The target is a zinc ribbon domain-containing protein from a Thorarchaeota archaeon.

Target sequence: MTSCIICGRPIQEEHRFCRYHQNAYEELRKMFDRWEKAYGSMQWHDYLEGVLKAEGTGIWVAEVIEAIKKEYVP

Starting antibody Fv, with heavy (HC) and light (LC) chains each numbered sequentially: VH: QVQLQQWGAGLLKPSETLSLTCAVYGVSSGLYADYWIRQPPGKGLEWIGEINQNGSTKYNPSLKSRVTISVDTSKNQFSLKLSSVTAADTAVYYCARGRLVLFGGMSWKIDIWGQGTMVTVSS VL: DIQMTQSPSSLSASVGDRVTITCRASQSINSYLNWYQQKPGKAPKLLIYAASRLQSGVPSRFSGSGSGTDFTLTISSLQPEDFATYYCQQADIRSVTFGQGTKLEIK

Modelled complex:
Amino acid sequence: MTSCIICGRPIQEEHRFCRYHQNAYEELRKMFDRWEKAYGSMQWHDYLEGVLKAEGTGIWVAEVIEAIKKEYVP
Amino acid sequence: QVQLQQWGAGLLKPSETLSLTCAVYGVSSGLYADYWIRQPPGKGLEWIGEINQNGSTKYNPSLKSRVTISVDTSKNQFSLKLSSVTAADTAVYYCARGRLVLFGGMSWKIDIWGQGTMVTVSS
Amino acid sequence: DIQMTQSPSSLSASVGDRVTITCRASQSINSYLNWYQQKPGKAPKLLIYAASRLQSGVPSRFSGSGSGTDFTLTISSLQPEDFATYYCQQADIRSVTFGQGTKLEIK
């Protein structure tokens, strides 16, 4: 795979996303780890829905969440 | 719009258990946590503890051995129990809801409060 | 354990004055700080969240600043309805602590 699944920009190495969406994805993972340390386990899908609706969520984070949700749609 | 309404017994004797309930009306969006906060007469606000939407609790270390916060999801209510009360537990007790915000990191804004319940522990 | 210390504990001011209230955290809380106003017999009302963001419905004369350990609430031109007690509150998802309060009285 040579292009970002979200925007078509180039990807590098073994990533799924371009540099911009990859940074957003990694931030999303870091925040999830902090959430779980603070509050215990939570389903990834429920966390993503909550972040999508939170005040202050960035555009690239929202786009990553939407892309992940599409992969879970039957 | 979310609103909170709280109730419970306002007069207790020493050694009894304080029990308060907070009902949640309306629909919240995003991640939230529900709080109990108290205020002794003429004094400041003290966090008692919280319960998040997954049922995970956190308590003020100074009260932890006496506090239980629980949720009844079927009634959309959460509650506080504080055991072995003394005169030092006399206060106005508030329930509140915080919503997650993501400005430079994860934090809460606690913007929805119940009306408060005055609890007096007689001597 | 994070302690929040407000200064001053009380102050007197006149309508139209510029007022500042400070809050200091015992360790860094980044920008995870809220400010509340409380009038007698009422629940606290959120004014500022995330150190500097104005809550919906709060007049623009209220502002917040700071990060790390030192934070300030400013009222640019005091109005009669602003006489109240003000609390800061550290709002990191790991813990919750309130300052001791600042009573703002009419001069």
């Amino acid at each position: 795979m040579t292009s970002c699944i979200i925007c078509g920009r180039p990807i590098q190495e073994e990533h799924r996303f371009c540099r911009y969406h990859q940074n957003a994805y990694e931030e999303l993972r870091k925040m999830f780890d902090r959430w779980e340390k603070a509050y215990g386990s939570m389903q990834w899908h429920d966390y993503l829905e909550g972040v999508l609706k939170a005040e202050g969520t960035g555009i690239w984070v929202a786009e990553v969440i939407e892309a992940i949700k599409k992969e879970y749609v039957p | 719009q979310v609103q909170l309404q709280q109730w419970g017994a306002g007069l207790l004797k020493p050694s009894e258990t304080l029990s308060l309930t907070c009902a949640v009306y309306g629909v919240s969006s995003g991640l939230y946590a529900d709080y109990w906060i108290r205020q002794p007469p003429g004094k400041g606000l003290e966090w008692i503890g919280e319960i998040n939407q997954n049922g995970s609790t956190k308590y003020n270390p100074s009260l932890k051995s006496r506090v239980t916060i629980s949720v009844d999801t079927s009634k959309n209510q959460f509650s506080l129990k504080l055991s072995s009360v003394t005169a030092a537990d006399t206060a106005v007790y508030y329930c509140a809801r915080g919503r997650l915000v993501l400005f430079g990191g994860m934090s809460w804004k606690i913007d929805i409060w119940g009306q408060g319940t005055m609890v007096t522990v007689s001597s | 354990d994070i302690q929040m210390t407000q200064s001053p504990s009380s102050l007197s001011a006149s309508v139209g004055d510029r007022v500042t209230i400070t809050c200091r955290a015992s360790q860094s809380i980044n920008s995870y700080l809220n400010w509340y106003q409380q009038k007698p017999g009422k629940a606290p009302k959120l004014l500022i969240y995330a150190a500097s963001r104005l809550q919906s419905g709060v007049p623009s004369r209220f502002s917040g600043s700071g990060s790390g350990t030192d934070f300030t609430l400013t009222i640019s031109s005091l109005q009669p309805e602003d006489f109240a007690t003000y609390y800061c509150q550290q709002a990191d998802i790991r813990s919750v602590t309130f300052g001791q309060g600042t009573k703002l009285e009419i001069k």

All structures and outcomes here are predictions from a structural model and have not been verified by experiment.

## Variant 1: HC N54K

HC N54, in CDR-H2, rests against M42 in a target loop. With lysine there, the variant scores level with the starting design, which remains the working design. The lysine keeps the M42 contact and forms a salt bridge with target D46, perhaps too exposed to water to be worth much.

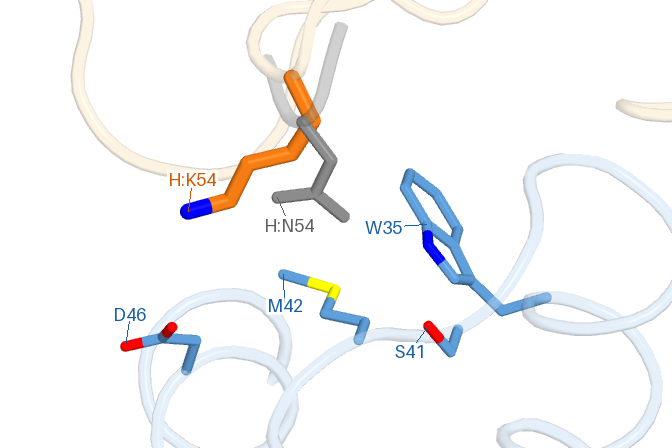
HC N54K near target M42 and D46, with the old side chain in gray, the new one in orange and target residues in blue. These views use one predicted model apiece and draw its polar contacts as dashes; only those that persist from model to model count as bonds in the text.

## Variant 2: HC N54R

Arginine now replaces the same asparagine beside target M42. Again the result is essentially a tie. Arginine makes the same M42 contact and D46 salt bridge as lysine, so pairing with this aspartate seems to offer little.

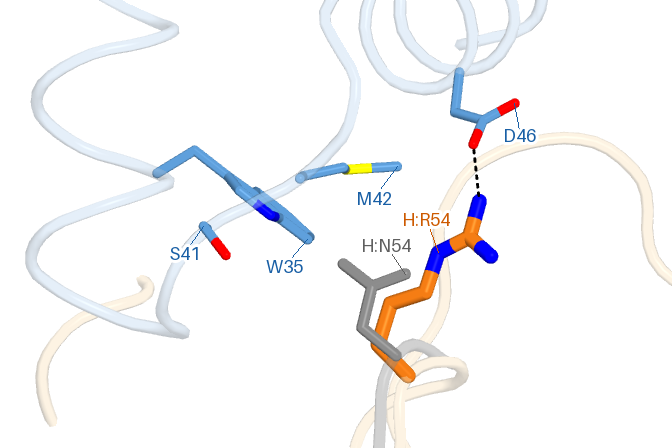
HC N54R with target W35, S41, M42 and D46.

## Variant 3: HC M106F + LC D92W

HC M106, in CDR-H3, lies against the target's helical M31 and W35, while LC D92, in CDR-L3, has no consistent partner. The pair scores below the working design. The model cannot place the complex reliably. Rigid rings may fit poorly where smaller or more flexible side chains sat, but either substitution could be responsible.

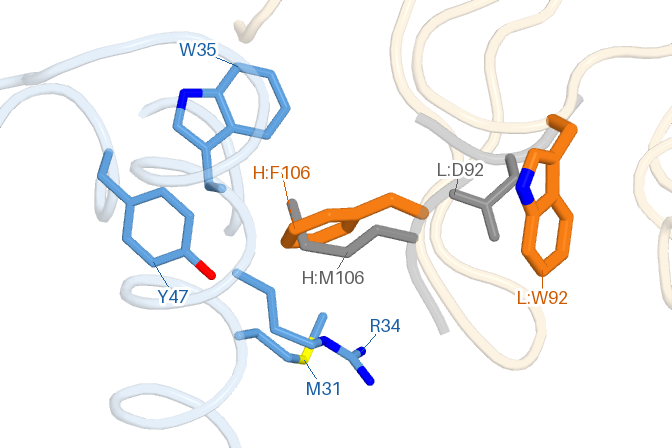
HC M106F + LC D92W with target M31, R34, W35 and Y47.

## Variant 4: HC F103M + HC M106R

Both positions are in CDR-H3: F103 covers the target loop at E55 and G56, and M106 meets target M31 and W35. This variant scores far below the working design, and its binding mode is uncertain. Arginine would put a charge against a hydrophobic patch and near target R34, a plausible cost, though F103M may contribute too.

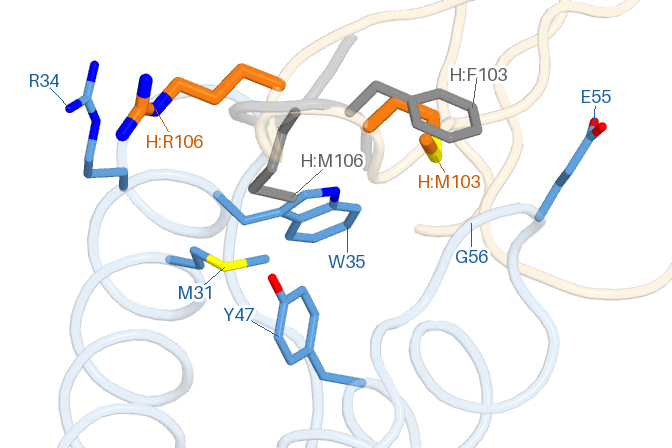
HC F103M + HC M106R with target M31, R34, W35, E55 and G56.

## Variant 5: HC S29M

HC S29, in CDR-H1, touches target K53. Methionine makes no appreciable difference, so serine stays. The longer side chain still meets only K53, apparently finding no further surface to bury.

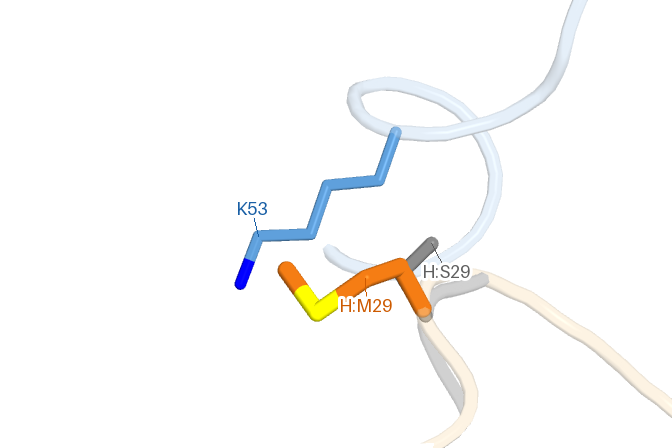
HC S29M beside target K53.

## Variant 6: HC K109E

HC K109, in CDR-H3, forms a salt bridge with target E55. Reversing its charge gives a variant that scores below the working design. No dependable pose emerges, probably because an attraction to E55 has become a repulsion.

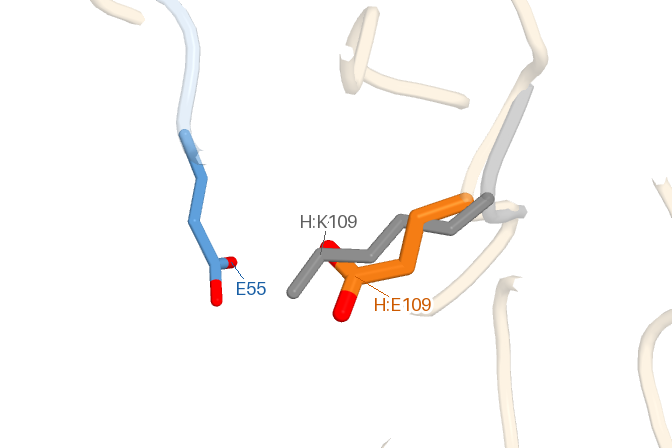
HC K109E beside target E55.

## Variant 7: HC L100F + HC L102Y

In CDR-H3, L100 only grazes target W35, A54 and E55. HC L102 sits against target V51, A54 and T57, with a main-chain hydrogen bond to E55. The variant scores above the starting design and becomes the working design.

F100 settles against W35, V51 and A54. Y102 keeps the main-chain bond, reaches across E27, M31, V51 and V61, and hydrogen bonds to E27. HC M106 also picks up target R34 and Y47, although HC E50 loses its hydrogen bond to target Y39. The rings likely fill a hydrophobic surface between helices that the leucines left partly empty, but their separate contributions are unknown.

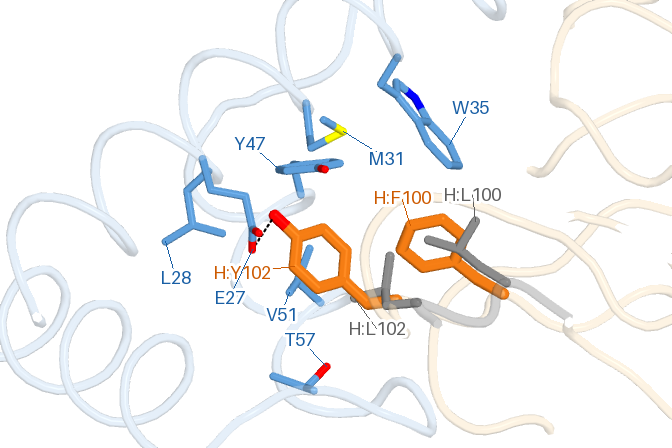
HC L100F + HC L102Y with target E27, M31, W35 and V51.

## Variant 8: HC G30K + HC L31Y

In CDR-H1, G30 brushes target K53, and L31 nestles against target W35, M42 and G50. Together the substitutions score far below the working design. With no reliable structure, I can only suggest causes: lysine removes glycine's flexibility and brings a like charge toward K53, and tyrosine may be too large for the leucine's niche.

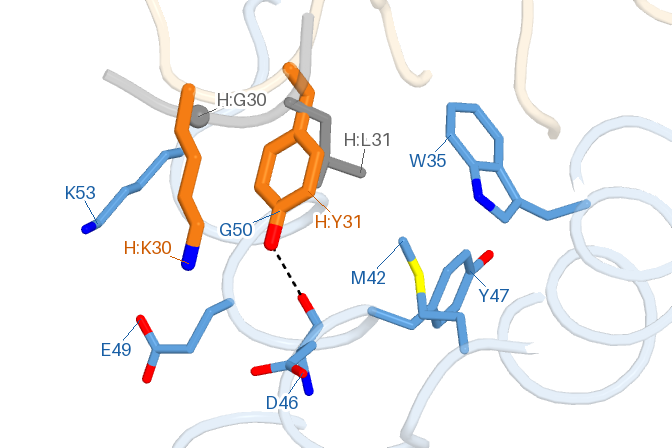
HC G30K + HC L31Y with target W35, M42, G50 and K53.

## Variant 9: HC N54R + HC Y102L

In the working design, HC N54 hydrogen bonds to the backbone of target S41, and HC Y102 spans target E27, M31, V51 and V61. The variant scores far below it, without a well-defined pose. Since N54R was harmless earlier, losing the tyrosine's packing and E27 bond is the likelier cause, although that earlier test had a different background.

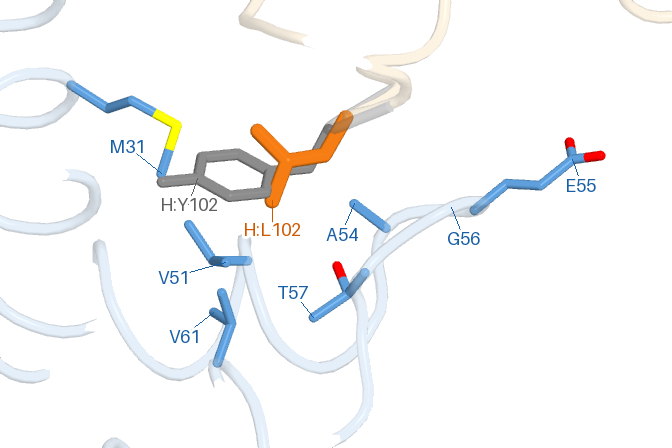
HC Y102L with target M31, V51, E55 and V61.

## Variant 10: HC K109R

Arginine replaces the lysine that pairs with target E55. The variant scores on a par with the working design, which keeps its lysine. The salt bridge survives. Set beside K109E, this suggests that positive charge matters more here than side-chain shape.

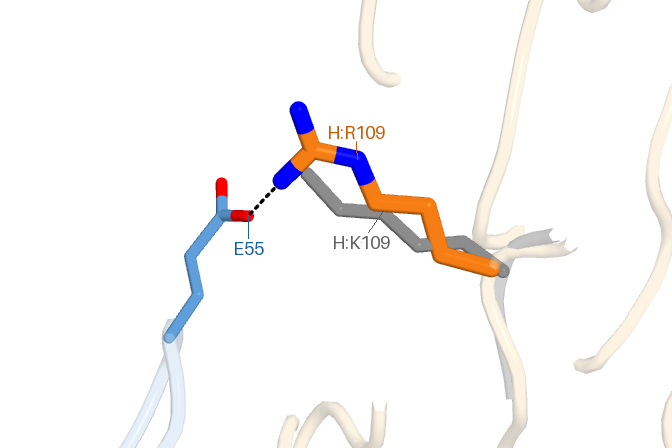
HC K109R beside target E55.

## Variant 11: HC L31Y + HC K58L

HC L31 contacts target W35, M42 and G50. HC K58, in CDR-H2, lies along target Y39 and hydrogen bonds to the backbone of A38. This combination scores below the working design.

Y31 gains a bond to the target D46 backbone but leaves W35, and L58 makes no lasting contact. HC N52 and N54 lose their bonds to the target backbone, and HC M106 loses Y47. New contacts from LC D92 to target R34 and LC R94 to A38 evidently do not compensate. Both variants containing L31Y fare poorly, though neither tests it alone.

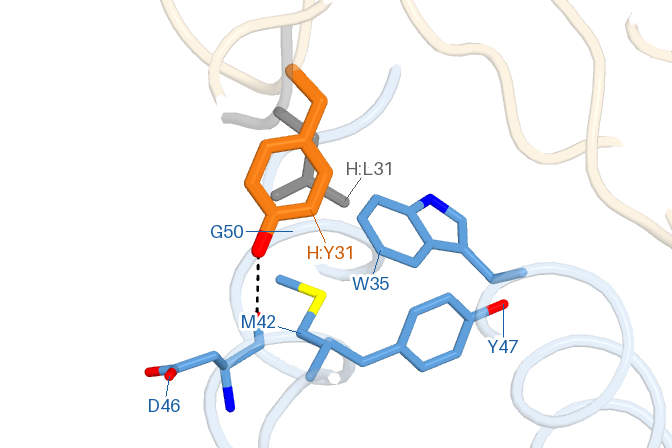
HC L31Y with target W35, M42, D46 and G50.

## Variant 12: HC Y102V + HC G105L

HC Y102 packs between the target helices and bonds to E27, while HC G105 just skims target M31. The variant scores below the working design and cannot be positioned with confidence. Valine lacks tyrosine's reach and hydroxyl, and replacing the glycine may also strain CDR-H3.

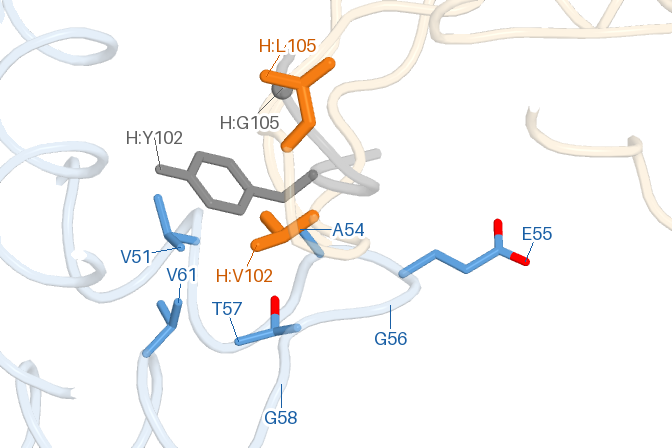
HC Y102V + HC G105L with target V51, E55, T57 and V61.

## Variant 13: HC K58Q + HC F103I

HC K58 contacts target Y39 and the A38 backbone, and HC F103 now rests on target G56. Scoring above the working design, this variant takes its place.

Q58 keeps the A38 hydrogen bond but leaves Y39, and I103 still covers G56. HC E50 regains its bond to Y39, while HC F100 adds packing on G50 and a main-chain bond to E55. HC N52 loses its bond to the Y39 backbone, and LC I93 slips off A38. The gain may come from this resettling of the interface, which cannot be assigned to either substitution.

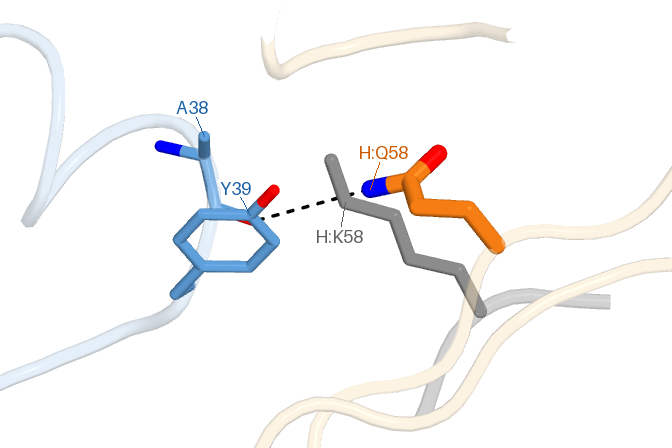
HC K58Q with target A38 and Y39.

## Variant 14: HC N52V

HC N52, in CDR-H2, leans on target Y39 and no longer hydrogen bonds to it. The valine variant scores above the working design and is carried forward. V52 contacts both W35 and Y39, and a small hydrophobic side chain probably suits these rings better than an amide does. The gain comes despite HC W108 losing its packing against Y39 and LC Y49 its packing against E55.

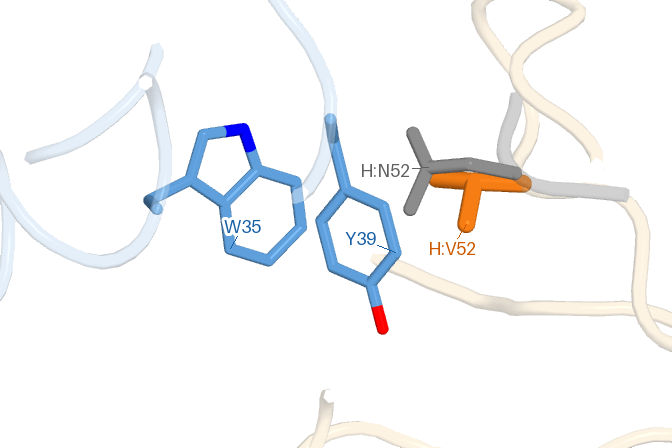
HC N52V with target W35 and Y39.

## Variant 15: HC G104V + LC R53D

HC G104, in CDR-H3, makes only glancing contact with target E27, as LC R53, in CDR-L2, does with target G56. The variant scores far below the working design. Neither new residue holds onto the target, and HC F100 loses G50 while HC W108 regains Y39. These small shifts do not explain so large a drop. Valine might distort the loop, or aspartate might be repelled by target E55.

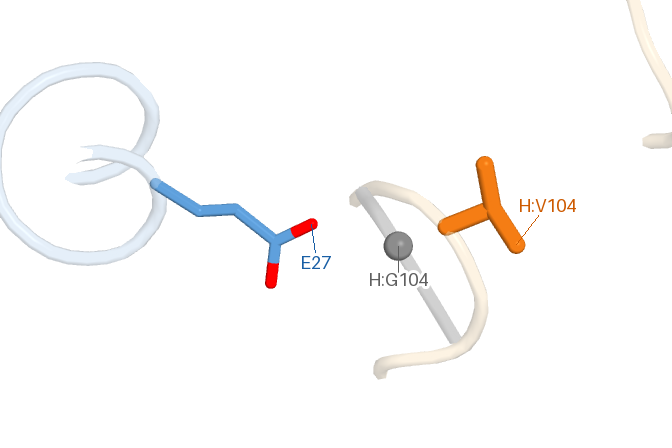
HC G104V beside target E27.

## Variant 16: HC N54Y + LC R94I

HC N54 now hydrogen bonds to the target Y39 backbone, and LC R94, in CDR-L3, rests on target A38. The variant scores about even with the working design and is not adopted. Y54 trades the hydrogen bond for packing on M42 and D46, I94 only grazes R34 and A38, and HC M106 loses Y47. Gains and losses may simply cancel.

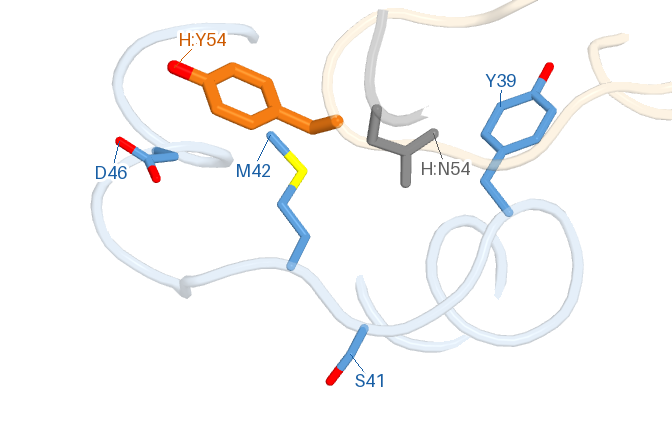
HC N54Y with target Y39, S41, M42 and D46.

## The final design

The best design is variant 14, carrying HC N52V + K58Q + L100F + L102Y + F103I with an unchanged LC. It scores far above the start, and its interface is predicted with confidence.

Final sequences: VH: QVQLQQWGAGLLKPSETLSLTCAVYGVSSGLYADYWIRQPPGKGLEWIGEIVQNGSTQYNPSLKSRVTISVDTSKNQFSLKLSSVTAADTAVYYCARGRFVYIGGMSWKIDIWGQGTMVTVSS VL: DIQMTQSPSSLSASVGDRVTITCRASQSINSYLNWYQQKPGKAPKLLIYAASRLQSGVPSRFSGSGSGTDFTLTISSLQPEDFATYYCQQADIRSVTFGQGTKLEIK

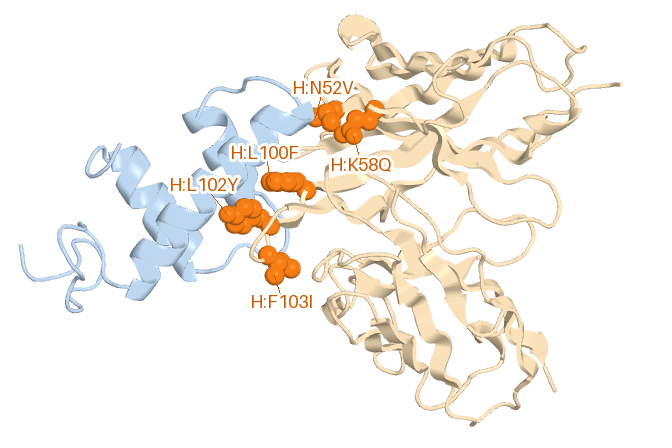
The final complex, with the target in pale blue, the binder in pale orange and the substituted side chains as orange spheres.

## What this target wants

The predictions favor hydrophobic coverage of the target's helices, mostly from CDR-H3. The preferred arrangement has aromatic rings at HC 100, against W35 and V51, and at HC 102, where tyrosine also bonds to E27. Around target W35, the best design uses aliphatic side chains at HC L31, V52 and M106, together with the ring of HC W108.

Polar contacts hold the edges. Target E55 favors lysine or arginine at HC 109, and also bonds to LC Y49 and the CDR-H3 backbone. Target Y39 takes hydrogen bonds from HC E50, N54 and W108 and from the LC I93 backbone, while target R34 pairs with LC D92. Glutamine at HC 58 and isoleucine at HC 103 are favored as a pair. HC 29 and 54 appear tolerant but offer little gain.

The clearest thing to avoid is a negative charge at HC 109. On the weaker evidence of paired substitutions, the predictions also disfavor shrinking HC Y102, putting tyrosine at HC 31, putting phenylalanine or arginine at HC 106, and replacing the glycines at HC 30, 104 and 105.